The starting design is an 81-residue helical minibinder directed at dihydrofolate reductase from Neisseria gonorrhoeae. It sits against a patch of target helices and loops, with aromatic side chains from its second and third helices at the center of the contact. All structures and effects described here are computed, coming from a structure prediction model and its assessment of the interface, and none has been confirmed by experiment.

Target sequence: MLKITIIAACAENLCIGAGNAMPWHIPEDFAFFKVYTLGKPVIMGRKTWESLPVKPLPGRRNIVISRQADYCAAGAETVASLEVALALCAGAEEAVIMGGAQIYGQAMPLATDLRITEVDLSVEGDAFFPEIDRTHWREAERTERRVSSKGVAYTFVHYLGK

Starting binder sequence: GLTARDRRNARNLKRLLERFAKELGVPKDDWIYEAVIEALEEAKKYDKAGDKEKAEEWFKKAKEFARFFFGIDLEEIEAEQ

Predicted starting complex, target first:
Amino acid sequence: MLKITIIAACAENLCIGAGNAMPWHIPEDFAFFKVYTLGKPVIMGRKTWESLPVKPLPGRRNIVISRQADYCAAGAETVASLEVALALCAGAEEAVIMGGAQIYGQAMPLATDLRITEVDLSVEGDAFFPEIDRTHWREAERTERRVSSKGVAYTFVHYLGK
Amino acid sequence: GLTARDRRNARNLKRLLERFAKELGVPKDDWIYEAVIEALEEAKKYDKAGDKEKAEEWFKKAKEFARFFFGIDLEEIEAEQ
């Protein structure tokens, strides 16, 4: 049975991005993401792929969802849908979905796990993580509250689906 | 090539990288550490070859990687001096 994990960092209002620059920077969150996803297939939308400073992400299978049939993501596998991306992961123990907002929305009904970095900020933005329905999701683990080297408070939380 | 200021800043970046990576728990053989070092080495290579445009391009990449992966912002440090 494939574990389907959504990994994301969200402000208190579920904001994950804005047309302006993101107002937080948490190097510790990327470091966590890097270790957590190593050796696991990662699934992302085209815009998230294009935003990566180094691509493909080393040491893991990169799968990019694009409706553009001839989209070429060098070093990644391009597929037309989340369903096809997950089918490619059938032999894996876990697949990790890393955004953006549209892909998170599509993935929420399918996900088994949420790995959420809860950022202690309220920010204005235009991209949001879906509401986490607590009748379906329970908090399995939560770290102590931490403060990044850039002064932003955050907490790592693991939610399990029913 | 790179300006004397940029060469000084490249040396400063390498020193800061060692400190910030240690605090973040990232070893020197990690790919995010190597990304910064490789960009600095490319900048140095093109600087020695007299290719100012490519040297500046790679130094900009080194700064962007250092900022993104480690939170190092040379512009903030420079502005405080």

The binder's Trp31 lies against target Phe30, Lys34, Val54, Leu57 and Pro58, while its Phe65, Phe68 and Phe69 together cover target Phe30, Pro53 and Val54. Nearby, binder Leu24 rests on target Pro27 and Glu28, and binder Asp30 and Ile32 meet target Lys34, the aspartate through a salt bridge. Backbone hydrogen bonds link binder Arg67 and Phe68 to target His25, and binder Gly71 to target Lys150. Each variant is made from the best design so far and compared with it.

The first variant carries Phe65Leu, in the binder's third helix, where the phenylalanine touches target Pro53 and Val54. The predicted effect is slightly positive, and the substitution is kept. Leu65 retains only the contact with Pro53, and binder Lys61 gains a hydrogen bond to that proline's backbone. A smaller side chain may let the helix settle more comfortably against this target loop.

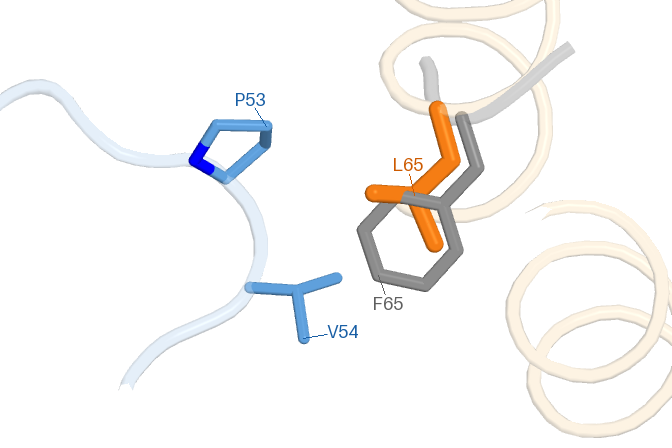
Phe65Leu is shown beside target Pro53 and Val54, with the old side chain in gray, the new one in orange and target residues in blue. The close-ups each come from a single predicted structure, whose polar contacts are dashed; the discussion ignores those that don't recur across predictions.

Leu65Ile exchanges the leucine resting on target Pro53 for its isomer. This variant ranks far lower, so leucine stays. Ile65 contacts target Val54 instead, and the surroundings shift: among other changes, binder Trp31 leaves target Phe30 and binder Phe68 loses its backbone hydrogen bond to target His25. Because the isomers are similarly hydrophobic, shape is the likely cause, isoleucine being branched next to the backbone and less easily accommodated in a helix.

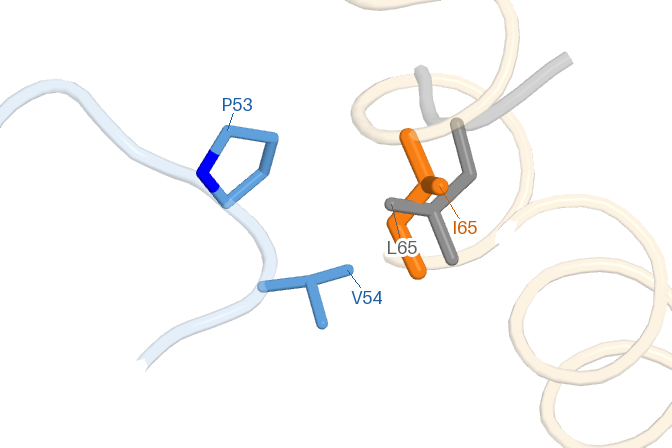
Leu65Ile is shown with target Pro53 and Val54.

The next variant combines Phe69Asp and Gly71Gln. Phe69, in the third helix, lies against target Phe30, Pro53 and Val54, and Gly71, in the following loop, makes a backbone hydrogen bond to target Lys150. The pair is predicted to diminish binding greatly and is discarded. The binder can no longer be placed reliably, so new contacts cannot be described. Burying a carboxylate against a nonpolar patch is probably costly, and the loop may also need glycine's flexibility, but the two effects cannot be separated.

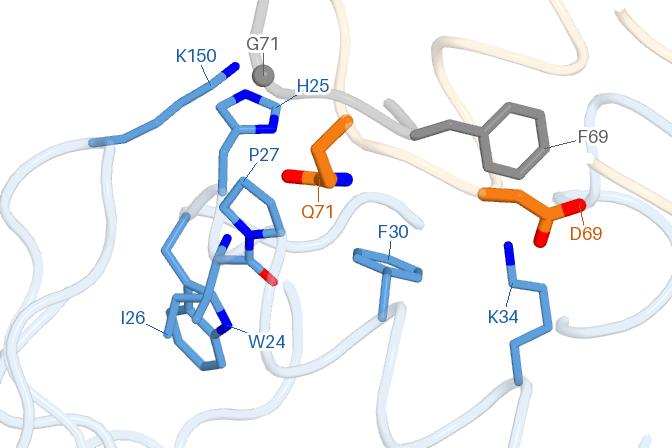
Phe69Asp and Gly71Gln are shown with target residues including His25, Pro27, Phe30, Lys34 and Lys150.

Phe20Gln alters a first-helix residue that has no consistent contact with the target. The result is a much poorer predicted binder, and the best design so far is unchanged. The prediction again fails to settle on a docking arrangement. Interface contacts do not explain this, although the phenylalanine may help support the binder's own fold.

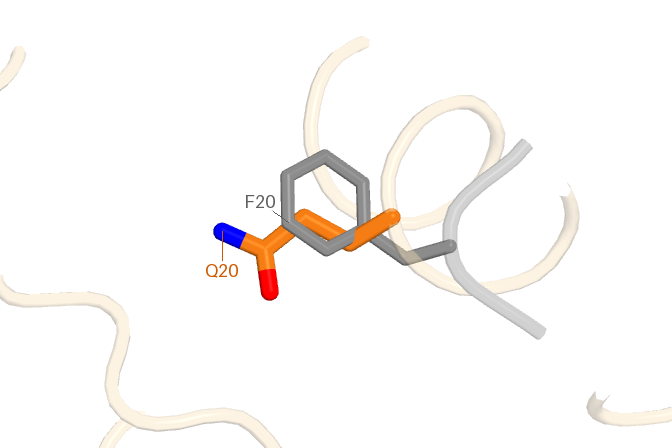
Phe20Gln is shown, with no target residue close enough to be drawn.

Phe20Gln is then paired with Ile32Thr, which replaces a second-helix isoleucine lying against target Lys34. This variant ranks higher, and both substitutions are carried forward. Gln20 hydrogen-bonds to target Ser149, while Thr32 keeps the contact with Lys34 and adds a hydrogen bond to it. These neutral polar groups plausibly suit the polar rim of the site. Gln20 is evidently dependent on context, since adding Thr32 turns a large predicted loss into a gain. Thr32 is not tested alongside Phe20, so its effect alone is unknown.

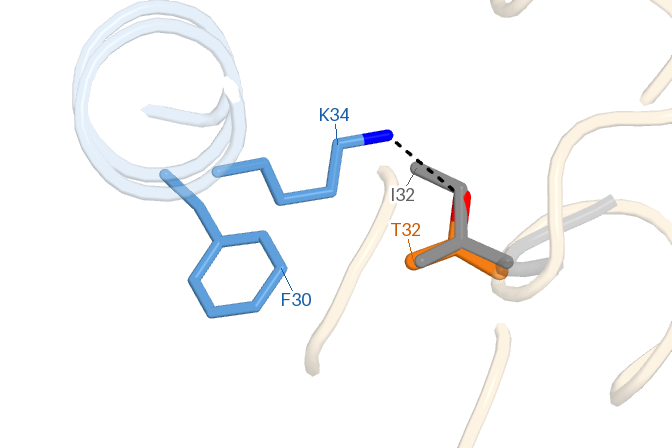
Ile32Thr is shown with target Phe30 and Lys34.

Glu64Lys reverses the charge of a third-helix residue that lacks a stable partner on the target. The predicted effect is essentially neutral, and glutamate is retained. Lys64 likewise finds no partner. The hydrogen bond from binder Lys61 to the backbone of target Pro53 disappears, which suggests that this bond contributes little here.

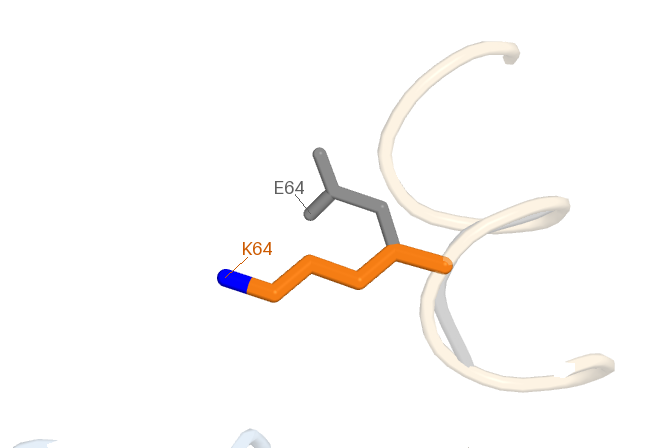
Glu64Lys is shown, with no target residue near enough to appear.

Asp73Thr falls in the loop after the third helix, where the aspartate makes no lasting target contact. The variant ranks about the same and is not adopted. Thr73 only grazes target His25, while binder Glu23 and Glu64 come to touch target Ser149 and Pro53, respectively. These peripheral contacts apparently add little.

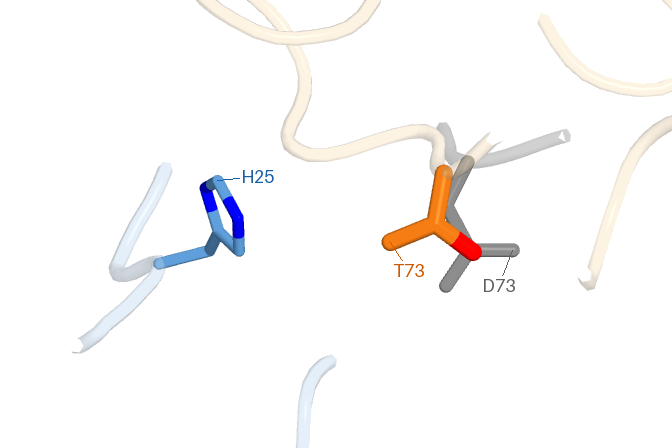
Asp73Thr is shown with target His25.

Lys28Pro changes the loop between the first two helices, at a lysine that does not regularly engage the target. It is predicted to diminish binding and is set aside. Pro28 does not engage the target either, but binder Gln20 loses its hydrogen bond to target Ser149, and binder Thr32 no longer rests against target Lys34. Proline's restricted backbone may reshape the loop and displace the helices on either side.

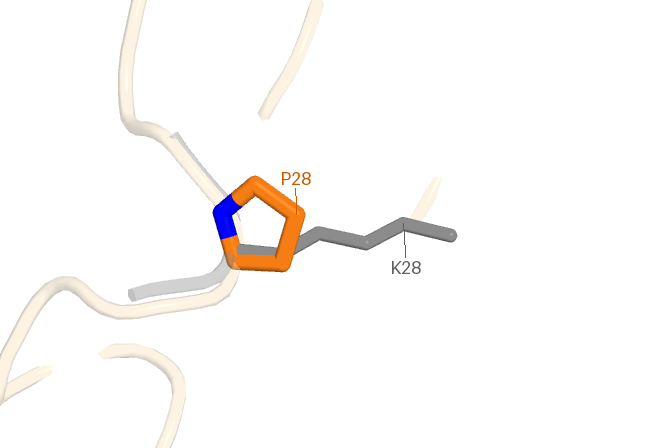
Lys28Pro is shown, with no target residue within drawing range.

Another variant joins Gln20Arg with Lys54Asn. Gln20 hydrogen-bonds to target Ser149, whereas binder Lys54, in the third helix, has no persistent target contact. The predicted effect is negative, and neither substitution is kept. Arg20 touches Ser149 without the hydrogen bond, and binder Trp31 and Thr32 lose their packing against target Phe30 and Lys34, respectively. New contacts with target Lys150, including a salt bridge from binder Asp73, apparently do not compensate. The lost hydrogen bond is a plausible cause, but Asn54 may also contribute.

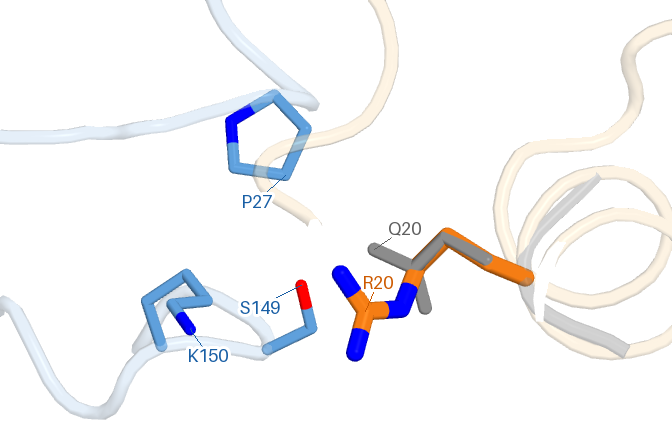
Gln20Arg is shown with target Pro27, Ser149 and Lys150.

Gln20Glu replaces the amide that bonds to target Ser149 with a carboxylate of nearly the same size. This is a poorer predicted binder, so glutamine remains. Glu20 makes no sustained target contact, and packing against target Lys34 passes from binder Thr32 to Asp30. With shape almost unchanged, the added charge or the loss of a hydrogen-bond donor is the likely reason.

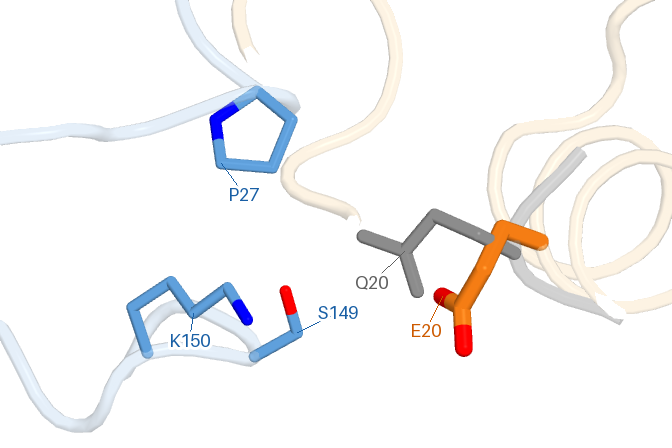
Gln20Glu is shown with target Pro27, Ser149 and Lys150.

Phe68Tyr adds a hydroxyl to a third-helix ring that sits against target Phe30 and Pro53. Predicted binding is about unchanged, and phenylalanine stays. Tyr68 keeps both partners. Elsewhere, binder Glu23 and Glu64 gain contacts, while binder Trp31 draws away from target Phe30 and Leu57 and binder Thr32 loses its packing against target Lys34. The ring seems to do the work at this position, with the other shifts roughly cancelling.

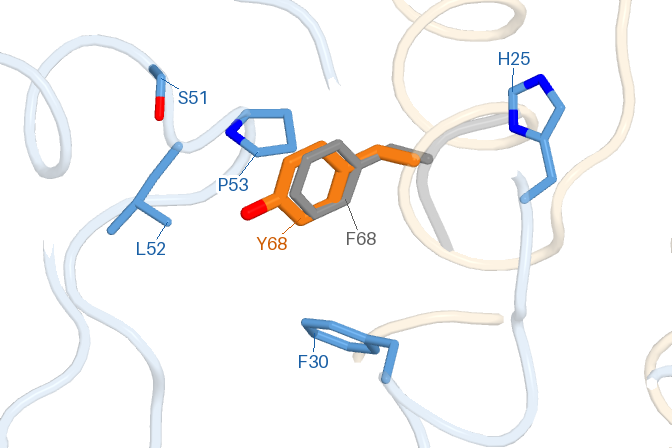
Phe68Tyr is shown with target His25, Phe30, Ser51, Leu52 and Pro53.

Leu65Arg puts a long, charged side chain where leucine touches target Pro53. It is predicted to boost binding and becomes part of the best design so far. Arg65 lies against target Val54, and binder Phe68 now also reaches target Leu52, although binder Lys61 loses its hydrogen bond and binder Thr32 its packing. No salt bridge appears for the arginine. Its flexible hydrocarbon stem may cover Val54 while its charged tip stays in water. Ile65 also produces the Val54 and Leu52 contacts, so these alone do not explain the gain.

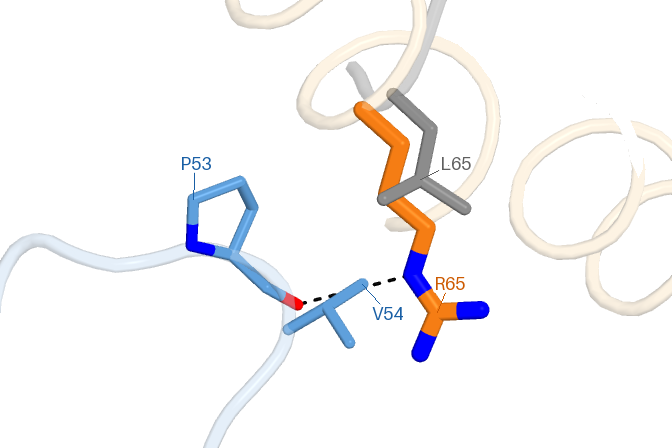
Leu65Arg is shown with target Pro53 and Val54.

Phe69Tyr adds a hydroxyl to the ring nestled among target Phe30, Pro53 and Val54. The variant ranks lower and is not retained. Tyr69 keeps those partners and forms a hydrogen bond to the Val54 backbone, and binder Glu64 gains a contact with Pro53, but binder Phe68 leaves target Leu52. The new bond may not repay the cost of stripping water from the hydroxyl and fitting it into a nonpolar site.

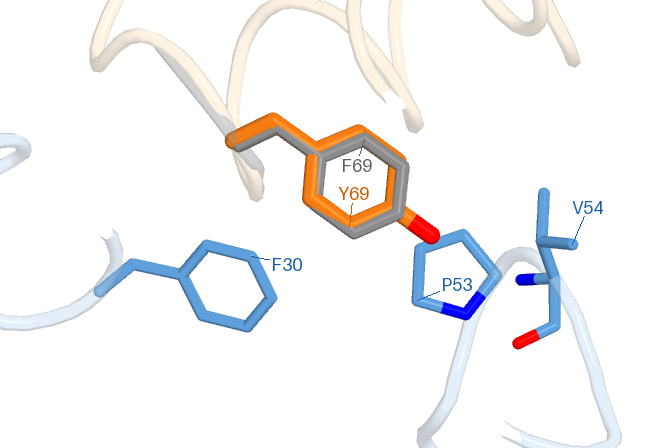
Phe69Tyr is shown with target Phe30, Pro53 and Val54.

Arg65Tyr places an aromatic ring where arginine lies against target Val54. The predicted effect is strongly negative, and arginine is kept. Tyr65 touches both target Pro53 and Val54, and binder Thr32 and Gly71 recover earlier contacts, but binder Phe68 again loses target Leu52. Across the residues tried at position 65, a reasonable inference is that a flexible chain fits better than a rigid ring or a branch next to the backbone, even when the ring touches more of the target.

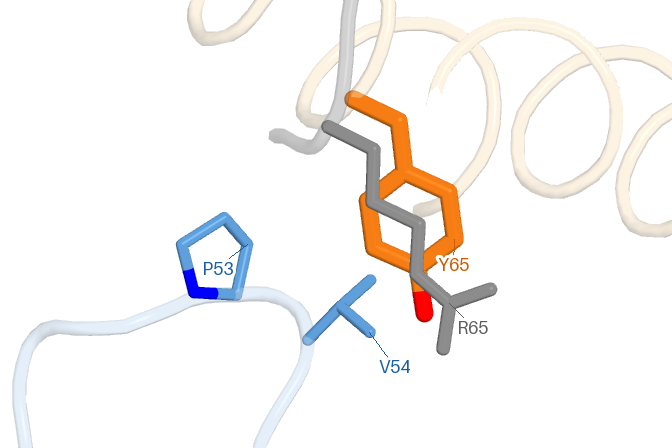
Arg65Tyr is shown with target Pro53 and Val54.

The best design overall is the one produced by Leu65Arg. It differs from the start by Phe20Gln, Ile32Thr and Phe65Arg, ranks far higher than the start, and has a confidently predicted interface.

Final binder sequence: GLTARDRRNARNLKRLLERQAKELGVPKDDWTYEAVIEALEEAKKYDKAGDKEKAEEWFKKAKERARFFFGIDLEEIEAEQ

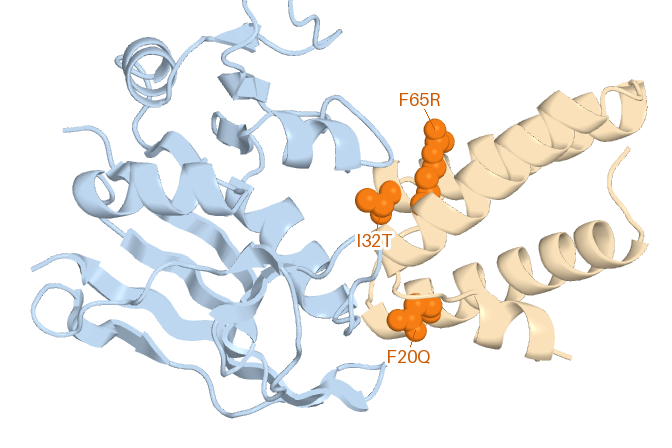
The whole final complex is shown with the target in pale blue, the binder in pale orange and the side chains that differ from the start as orange spheres.

For this target, the predictions favor an aromatic core in which binder Trp31, Phe68 and Phe69 cover target Phe30 and the loop residues Leu52, Pro53, Val54, Leu57 and Pro58. Binder position 68 accepts phenylalanine or tyrosine, whereas position 69 does best with phenylalanine. At position 65, arginine ranks highest, followed by leucine. Around the core, the predictions favor neutral glutamine at position 20, provided that threonine occupies position 32. The modelled rim also has binder Leu24 on target Pro27 and Glu28, binder Arg67 on target His25, and salt bridges from binder Asp30 and Glu76 to target Lys34 and Lys150, respectively, though these binder positions are not varied. The predictions disfavor isoleucine or tyrosine at binder position 65, added polarity at 69, proline at 28 and, probably, a charge of either sign at 20.